# Side-chain replacements in a minibinder against pyridoxine/pyridoxamine 5'-phosphate oxidase

The target was pyridoxine/pyridoxamine 5'-phosphate oxidase.

Target sequence: MPTADSSFDSTTDPAAMREQYRSESFTEDSLAADPMDQFAAWFRQVAAGGMLHEPNAMVVSTATPEGRPSSRTVLLKMYDTRGFVFFTNYGSRKGRELTANPYVSLLFPWHPLARQVIVTGTAARVAREETAGYFRTRPHGSQLGAWASDQSAVIGSREELTARYEELSARYPEGAKVPAPPHWGGFRVVPDTIEFWQGHENRLHDRLRYVREGGKDTGWRVERLCP

Starting minibinder sequence: SRYARQAERAEREFNRMLRQARELLPELFSGGNKELEELLYDAAEAYWKFNDVAMRAGDNVTDDQAAELDRLYARFRRLARRFEEEYRRQ

A model of the two together, with the target as the first chain:
Amino acid sequence: MPTADSSFDSTTDPAAMREQYRSESFTEDSLAADPMDQFAAWFRQVAAGGMLHEPNAMVVSTATPEGRPSSRTVLLKMYDTRGFVFFTNYGSRKGRELTANPYVSLLFPWHPLARQVIVTGTAARVAREETAGYFRTRPHGSQLGAWASDQSAVIGSREELTARYEELSARYPEGAKVPAPPHWGGFRVVPDTIEFWQGHENRLHDRLRYVREGGKDTGWRVERLCP
Amino acid sequence: SRYARQAERAEREFNRMLRQARELLPELFSGGNKELEELLYDAAEAYWKFNDVAMRAGDNVTDDQAAELDRLYARFRRLARRFEEEYRRQ
């Protein structure tokens, strides 16, 4: 069976790639009661360590109602006990998919620390006031860029997008107040499960998953998962 | 289907509203045209809620979903018409 590709050597062969993780043991005894507090603790460690360019980068996976998935990197902008918030063009693929199918997965790939966090849950649009509050903090050029974009994710050319941006920039100098366009806004992901993964030197790793119990505000159960 | 045609019409009207809002950004800020801004966001909300229900319902729309779709579409159309009227006064 021919299995070798002449373009691969041992440094680029996916099957030969193995990482040895240096990490501390991660146990049920050390867990916060609320997974959002646990997330915050890990997030602070990742951010303080300086080993990641964008510790708030996450892979957002969405699907059509028929189950066809898609994924892309998005930046986490806010989180608290209500969940995780990111902002996007509601007409983008992820925006349209979440509109039709609210089930979502978030993956935080914190590889330099041998860590991952995986969130599953449901997404809903945030209130207009919350979007407006965040939009106001964005750089002026980013605000105009949101208006230059169509509600649809498709535009005829880069030149067309650039022309729209330049026209807006000429009309709205730095310092002008720019409201958020109605097609731009936030989604809040309300978690149903949050899994914390910690790699280990000897190939055993820790996978501890919080699972929301029953109805709202009834608490969280923790499961240890097989590696 | 009827809701697919309504969705296409709503999308065209919403995209027109977005183009008009892009043209009026100075007026939205300078004179405090809160009515125009509120109409834009309220129409957008009705548009998105309509699409949410339509997409979740698919081809098998229940009586409750049909009633909600009709209500949301009518609301969107009224708000879009009022936005167009206010836009023309600018």
């Amino acid at each position: 069976m021919p299995t070798a590709d002449s373009s691969f050597d041992s440094t680029t062969d996916p099957a030969a790639m193995r990482e040895q993780y240096r990490s501390e043991s991660f146990t049920e005894d050390s867990l916060a009661a609320d997974p959002m507090d646990q997330f915050a603790a890990w997030f602070r460690q990742v951010a303080a360590g300086g080993m990641l360019h964008e510790p708030n980068a996450m892979v957002v996976s969405t699907a059509t109602p028929e189950g066809r998935p898609s994924s892309r990197t998005v930046l986490l902008k806010m989180y608290d006990t209500r969940g995780f918030v990111f902002f996007t063009n509601y007409g983008s693929r992820k925006g349209r998919e979440l509109t039709a199918n609210p089930y979502v997965s978030l993956l935080f790939p914190w590889h330099p620390l041998a860590r991952q966090v995986i969130v599953t849950g449901t997404a809903a649009r945030v209130a207009r006031e919350e979007t407006a509050g965040y939009f106001r903090t964005r750089p002026h050029g980013s605000q105009l860029g949101a208006w230059a974009s169509d509600q649809s994710a498709v535009i005829g050319s880069r030149e067309e997008l650039t022309a729209r941006y330049e026209e807006l920039s000429a009309r709205y100098p730095e310092g002008a107040k720019v409201p958020a366009p109605p097609h731009w806004g936030g989604f809040r992901v309300v978690p149903d499960t949050i899994e914390f993964w910690q790699g280990h030197e000897n190939r055993l790793h820790d996978r501890l998953r919080y699972v929301r119990e029953g109805g709202k505000d009834t608490g969280w159960r923790v499961e240890r998962l097989c590696p | 289907s009827r809701y697919a045609r309504q969705a296409e019409r709503a999308e065209r009207e919403f995209n027109r509203m977005l183009r008009q809002a892009r043209e009026l950004l100075p007026e939205l800020f300078s004179g405090g045209n809160k009515e125009l801004e509120e109409l834009l966001y309220d129409a957008a909300e009705a548009y998105w809620k309509f699409n949410d229900v339509a997409m979740r319902a698919g081809d098998n729309v229940t009586d409750d979903q049909a009633a909600e779709l009709d209500r949301l579409y009518a609301r969107f159309r009224r708000l879009a018409r009022r936005f167009e009227e206010e836009y023309r006064r600018q």

All structures and binding changes described here were predicted by computer, and none was measured.

## 1. Arg56Ile

Arg56Ile, in the binder's third helix, was predicted to bind more weakly than the starting design, which stayed the reference (the best design so far). Arg56 had only grazed target Thr99 and Ala100, yet with isoleucine the binder could not be placed reliably. Such light contacts did not explain the loss.

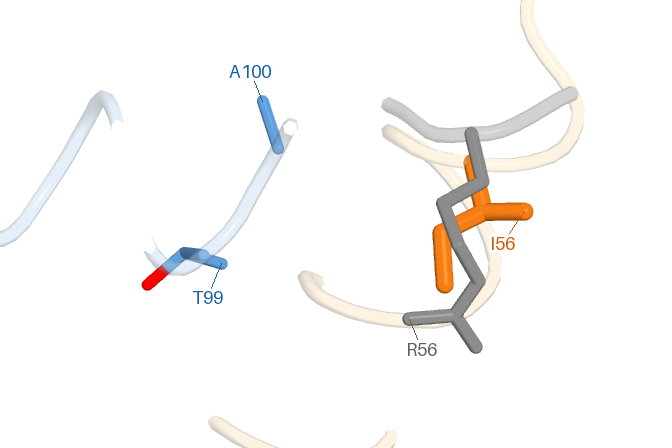
Arg56Ile beside target Thr99 and Ala100, with the old side chain in gray, the new one in orange and target residues in blue. These views use one predicted model apiece and draw its polar contacts as dashes; the text goes by what most predictions agree on, which may be fewer bonds.

## 2. Asp42Glu

With Asp42Glu in helix 3, predicted binding was about the same, and the reference was kept. Asp42 had formed a salt bridge with target Arg128, whereas the longer glutamate found no lasting partner despite carrying the same charge. That bridge therefore seemed to contribute little.

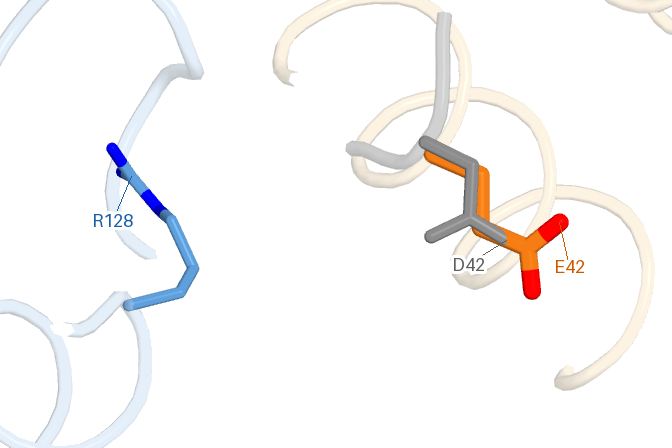
Asp42Glu shown with target Arg128.

## 3. Leu25Phe

The Leu25Phe variant, altered in the loop after helix 1, was predicted to bind far more weakly than the reference and was dropped. Leu25 had nestled against target Trp147, Tyr172 and Pro179, with its backbone hydrogen-bonded to Tyr172. Phenylalanine yielded no trustworthy arrangement of the complex. Although also hydrophobic, its rigid ring was probably too large for the space.

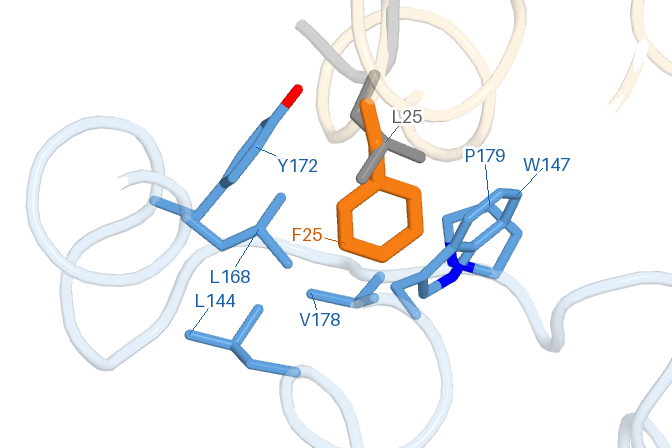
Leu25Phe overlaid on the reference pose, among target residues including Trp147, Tyr172 and Pro179.

## 4. Leu25Tyr

Leu25Tyr, at the same loop position, also made predicted binding much weaker and was not kept. Leucine's fit against target Trp147, Tyr172 and Pro179 gave way to an uncertain binding mode. A hydroxyl on the ring offered no rescue, suggesting that size or shape was the difficulty for both aromatics.

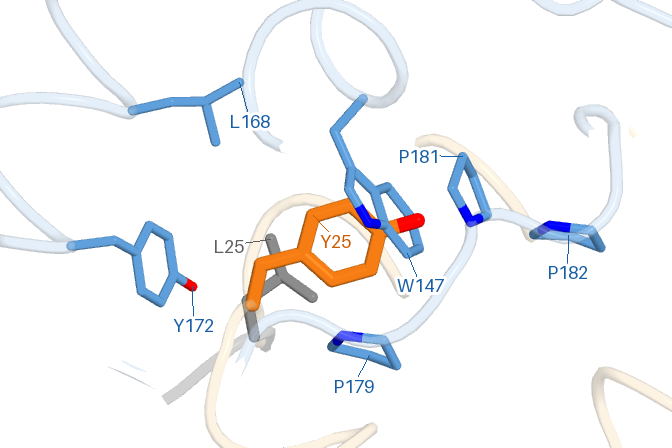
Leu25Tyr overlaid on the reference pose, near target residues including Trp147, Leu168, Tyr172 and Pro179.

## 5. Trp48Phe

Trp48Phe, in helix 3, gave a design predicted to bind far more tightly, and it became the reference. Tryptophan had rested against target Tyr90, Arg125 and Pro182. Phenylalanine kept the first two, exchanged Pro182 for His183 and added a hydrogen bond from its backbone to Arg125.

Farther along the helix, binder Met55 reached target Thr99, while binder Arg56 touched target Pro102 and hydrogen-bonded to the backbone of target Leu98. The smaller ring may have let this stretch of helix settle more closely while still supplying an aromatic face.

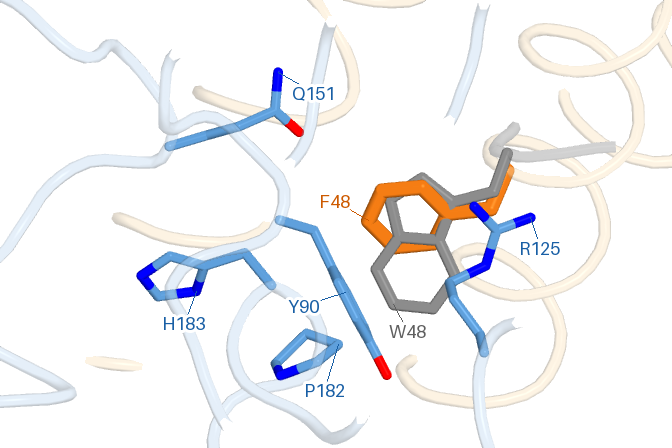
Trp48Phe with target Tyr90, Arg125, Gln151, Pro182 and His183.

## 6. Lys49Asp

Adding Lys49Asp in helix 3 tightened predicted binding, so it was carried forward with Phe48. Lys49 had brushed target Arg125, while aspartate made no persistent contact. Exchanging a positive charge for a negative one near that arginine plausibly relieved repulsion. Two hydrogen bonds disappeared, from binder Tyr47 to target Gln151 and from the binder's Phe48 backbone to target Arg125, so neither appeared essential.

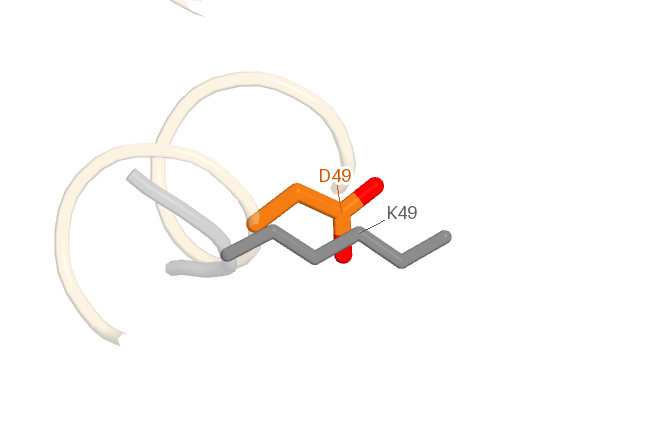
Lys49Asp, with no target residue near enough to be drawn.

## 7. Phe29Glu

With Phe29Glu in helix 2, the binder was predicted to bind far more weakly, and the reference stood. Phe29 had covered target Tyr172, Lys177, Val178 and Pro179, and the glutamate variant had no dependable placement. The likely cost was twofold: a broad nonpolar contact was removed, and a charge that prefers water was set against a largely hydrophobic patch.

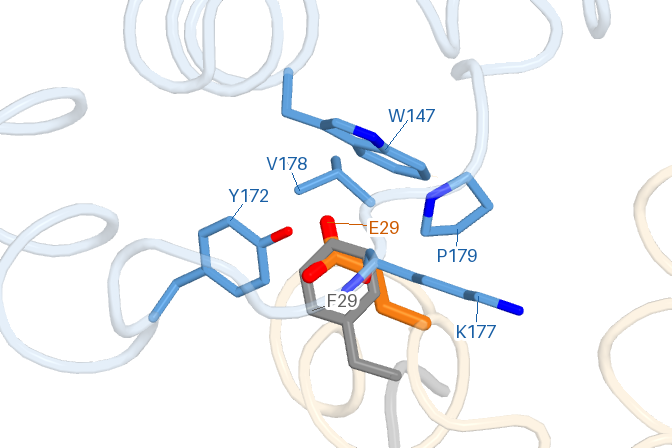
Phe29Glu superimposed on the reference pose, with target Trp147, Tyr172, Lys177, Val178 and Pro179.

## 8. Leu40Tyr

Predicted binding fell sharply with Leu40Tyr, in helix 3, and the reference kept its leucine. That side chain had lain against target Pro182, as had several neighbouring binder residues. With tyrosine, the geometry of the complex was uncertain. A longer, polar-tipped ring may have crowded the cluster around the proline or disturbed the binder's own helix packing.

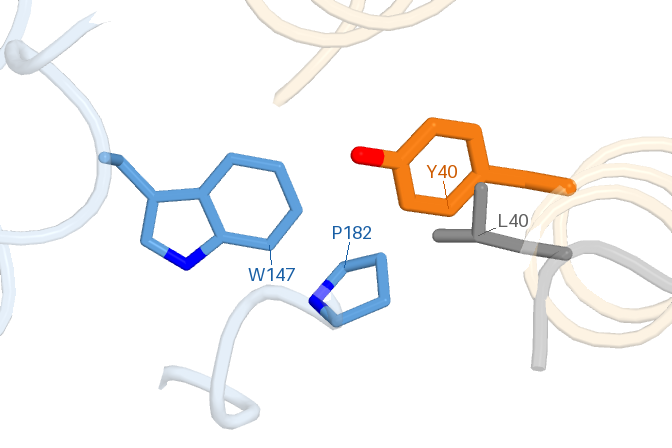
Leu40Tyr next to target Trp147 and Pro182.

## 9. Asp42Ile

The helix 3 variant Asp42Ile was predicted to bind more tightly and became the reference, retaining Phe48 and Asp49. By this step Asp42 only skimmed target Arg128, and isoleucine had no consistent partner on the target.

Elsewhere, binder Phe14 gained contact with target His183, and the backbone of binder Leu25 hydrogen-bonded to target Arg171. Binder Tyr41 and Arg56 lost their packing against target Arg128 and Thr99, respectively. The benefit thus looked indirect. Isoleucine may have adjusted how the helices sat in a way that the still-charged glutamate of step 2 had not.

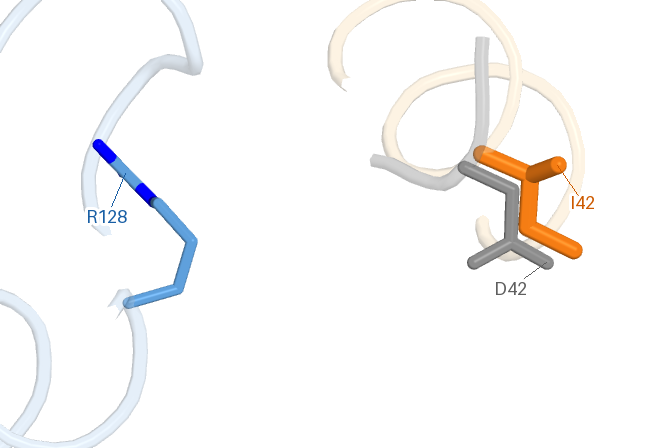
Asp42Ile shown with target Arg128.

## 10. Arg56Leu

Arg56Leu, in helix 3, was predicted to bind more weakly than the reference and was set aside. Both side chains made only glancing contact with target Thr99 and Ala100, and leucine also brushed Pro102. Across the interface, binder Arg22 and Leu25 lost their backbone hydrogen bonds to target Arg171. Together with step 1, this suggested that a long polar side chain suited this edge better than an aliphatic one, though the local contacts did not show why.

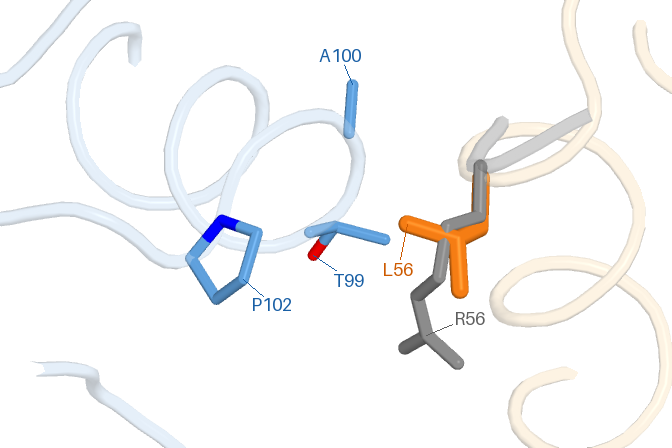
Arg56Leu beside target Thr99, Ala100 and Pro102.

## 11. Leu25Phe

Repeated on the updated reference, the loop replacement Leu25Phe again led to far weaker predicted binding and was discarded. Leu25 had by then been lying against target Trp147, Leu168 and Tyr172, with its backbone bonded to Arg171. Phenylalanine once more left the binder without a reliable position. The changes in helix 3 had apparently made no room for a ring here.

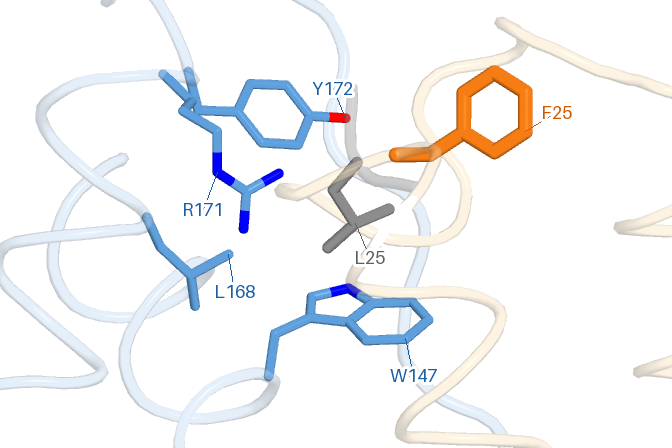
Leu25Phe laid over the reference pose, with target Trp147, Leu168, Arg171 and Tyr172.

## 12. Glu11Ile

A design carrying Glu11Ile in helix 1 was predicted to bind much more weakly, leaving the reference in place. Glu11 had formed a salt bridge with target Arg96. Isoleucine could not pair with that charge, and no convincing complex emerged. This bridge seemed to matter more than the one at binder position 42, although placing a β-branched residue in helix 1 could also have contributed.

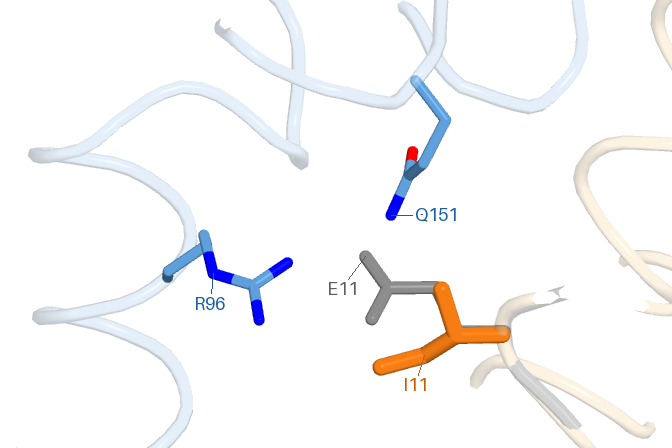
Glu11Ile superimposed on the reference pose, with target Arg96 and Gln151.

## 13. Asp52Tyr

Asp52Tyr, in helix 3, greatly weakened predicted binding and was not adopted. Aspartate's salt bridge to target Arg125 was replaced by tyrosine packing against target Thr99. Binder Met55 gained contact with target Arg96, and binder Arg56 hydrogen-bonded to the backbone of target Ala100, while binder Phe14 lost touch with target His183. The added contacts apparently could not make up for the missing charge pair.

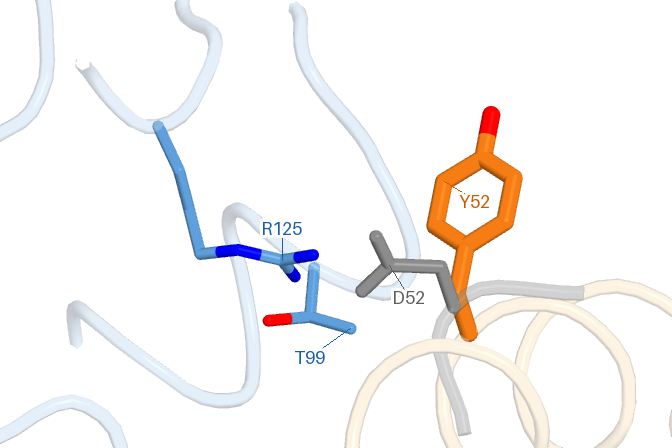
Asp52Tyr with target Thr99 and Arg125.

## 14. Phe48Val

With Phe48Val in helix 3, the design was predicted to bind far more weakly than the reference, so phenylalanine stayed. Its ring had lain against target Tyr90 and Arg125, whereas the valine variant could not be positioned with confidence. Valine was probably too short to span that surface, and it is also less favorable in a helix. The gain in step 5 did not mean that smaller was always better.

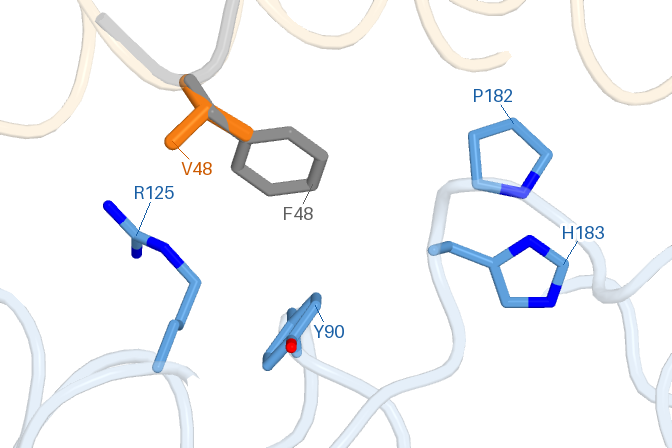
Phe48Val among target Tyr90, Arg125, Pro182 and His183.

## 15. Phe48Gln

Phe48Gln likewise brought a large drop in predicted binding and was rejected. Glutamine hydrogen-bonded to the backbone of target Pro182 but gave up the ring's packing against Tyr90 and Arg125. Binder Phe14 also came away from target Pro182 and His183, and binder Leu25 lost its backbone bond to target Arg171. A flexible polar side chain seemed a poor substitute for a compact, flat ring.

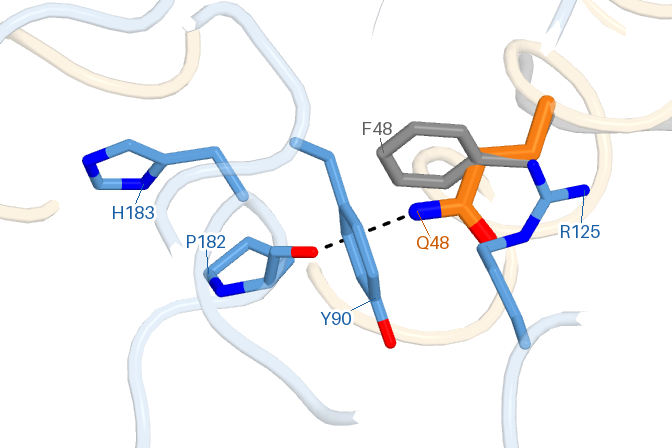
Phe48Gln among target Tyr90, Arg125, Pro182 and His183.

## 16. Leu18Val

Leu18Val, in helix 1, was predicted to bind about as tightly as the reference, which was retained. Valine touched target Pro182 and His183 just as leucine had, although binder Arg22 lost its backbone hydrogen bond to target Arg171. The position appeared to tolerate a shorter aliphatic side chain that reached the same partners.

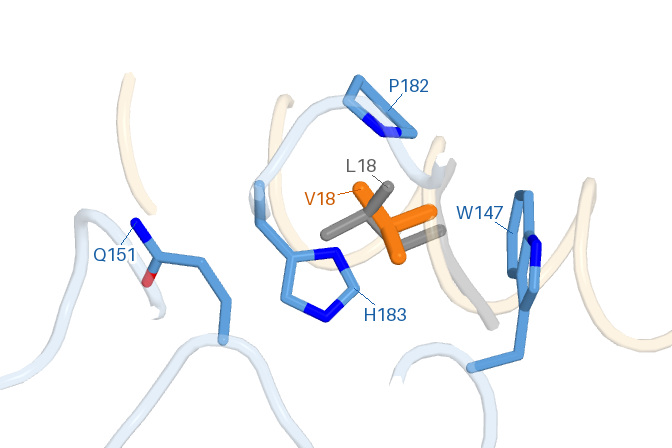
Leu18Val with target Trp147, Gln151, Pro182 and His183.

## 17. Tyr41Arg

The helix 3 replacement Tyr41Arg produced a design predicted to bind far more weakly, and it was not carried forward. Tyr41 had both leaned on target Pro182 and hydrogen-bonded to the backbone of Ala180. Arginine held no stable contact, and the backbone bond from binder Leu25 to target Arg171 disappeared too. Tyrosine probably suited the site because it combined a packing surface with a rigidly positioned hydroxyl.

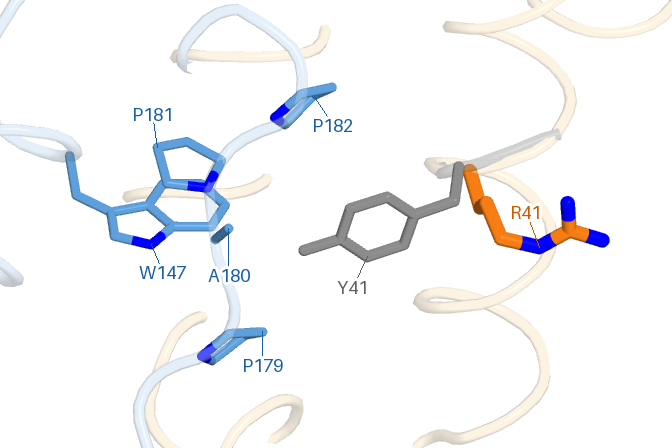
Tyr41Arg near target Trp147, Pro179, Ala180, Pro181 and Pro182.

## The resulting design

The best design was the reference from step 9, Asp42Ile/Trp48Phe/Lys49Asp. It was predicted to bind far more tightly than the start, and its interface was modelled with confidence.

Final sequence: SRYARQAERAEREFNRMLRQARELLPELFSGGNKELEELLYIAAEAYFDFNDVAMRAGDNVTDDQAAELDRLYARFRRLARRFEEEYRRQ

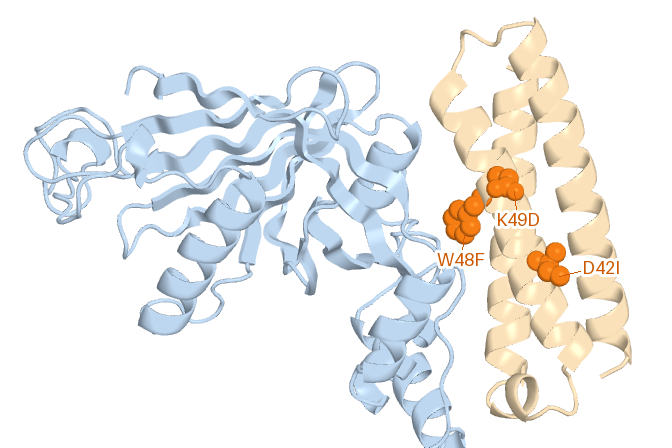
The whole final complex, with the target in pale blue, the binder in pale orange and the side chains that differ from the start as orange spheres.

## What the predictions favored

The predictions favored closely fitted nonpolar side chains on two adjoining target surfaces. Around target Trp147, Tyr172 and Pro179, the binder did best with leucine at 25 and phenylalanine at 29. Target Pro182 was enclosed by binder Phe14, Leu18, Leu40, Tyr41 and Ala44, with valine also acceptable at 18. Against target Tyr90 and Arg125, phenylalanine at binder position 48 outperformed larger, smaller and polar alternatives.

Acidic residues were favored at binder positions 11 and 52, opposite target Arg96 and Arg125, and aspartate was preferred to lysine at 49. Binder Arg22 paired with target Asp150 but was never varied. At the margins, the predictions preferred isoleucine at binder position 42 and arginine at 56, for reasons the contacts left unclear.

The binder changes to avoid were aromatic rings in place of Leu25 or Leu40, charged residues in place of Phe29 or Tyr41, aliphatic residues at 56, and loss of the ring at 48 or the acids at 11 and 52.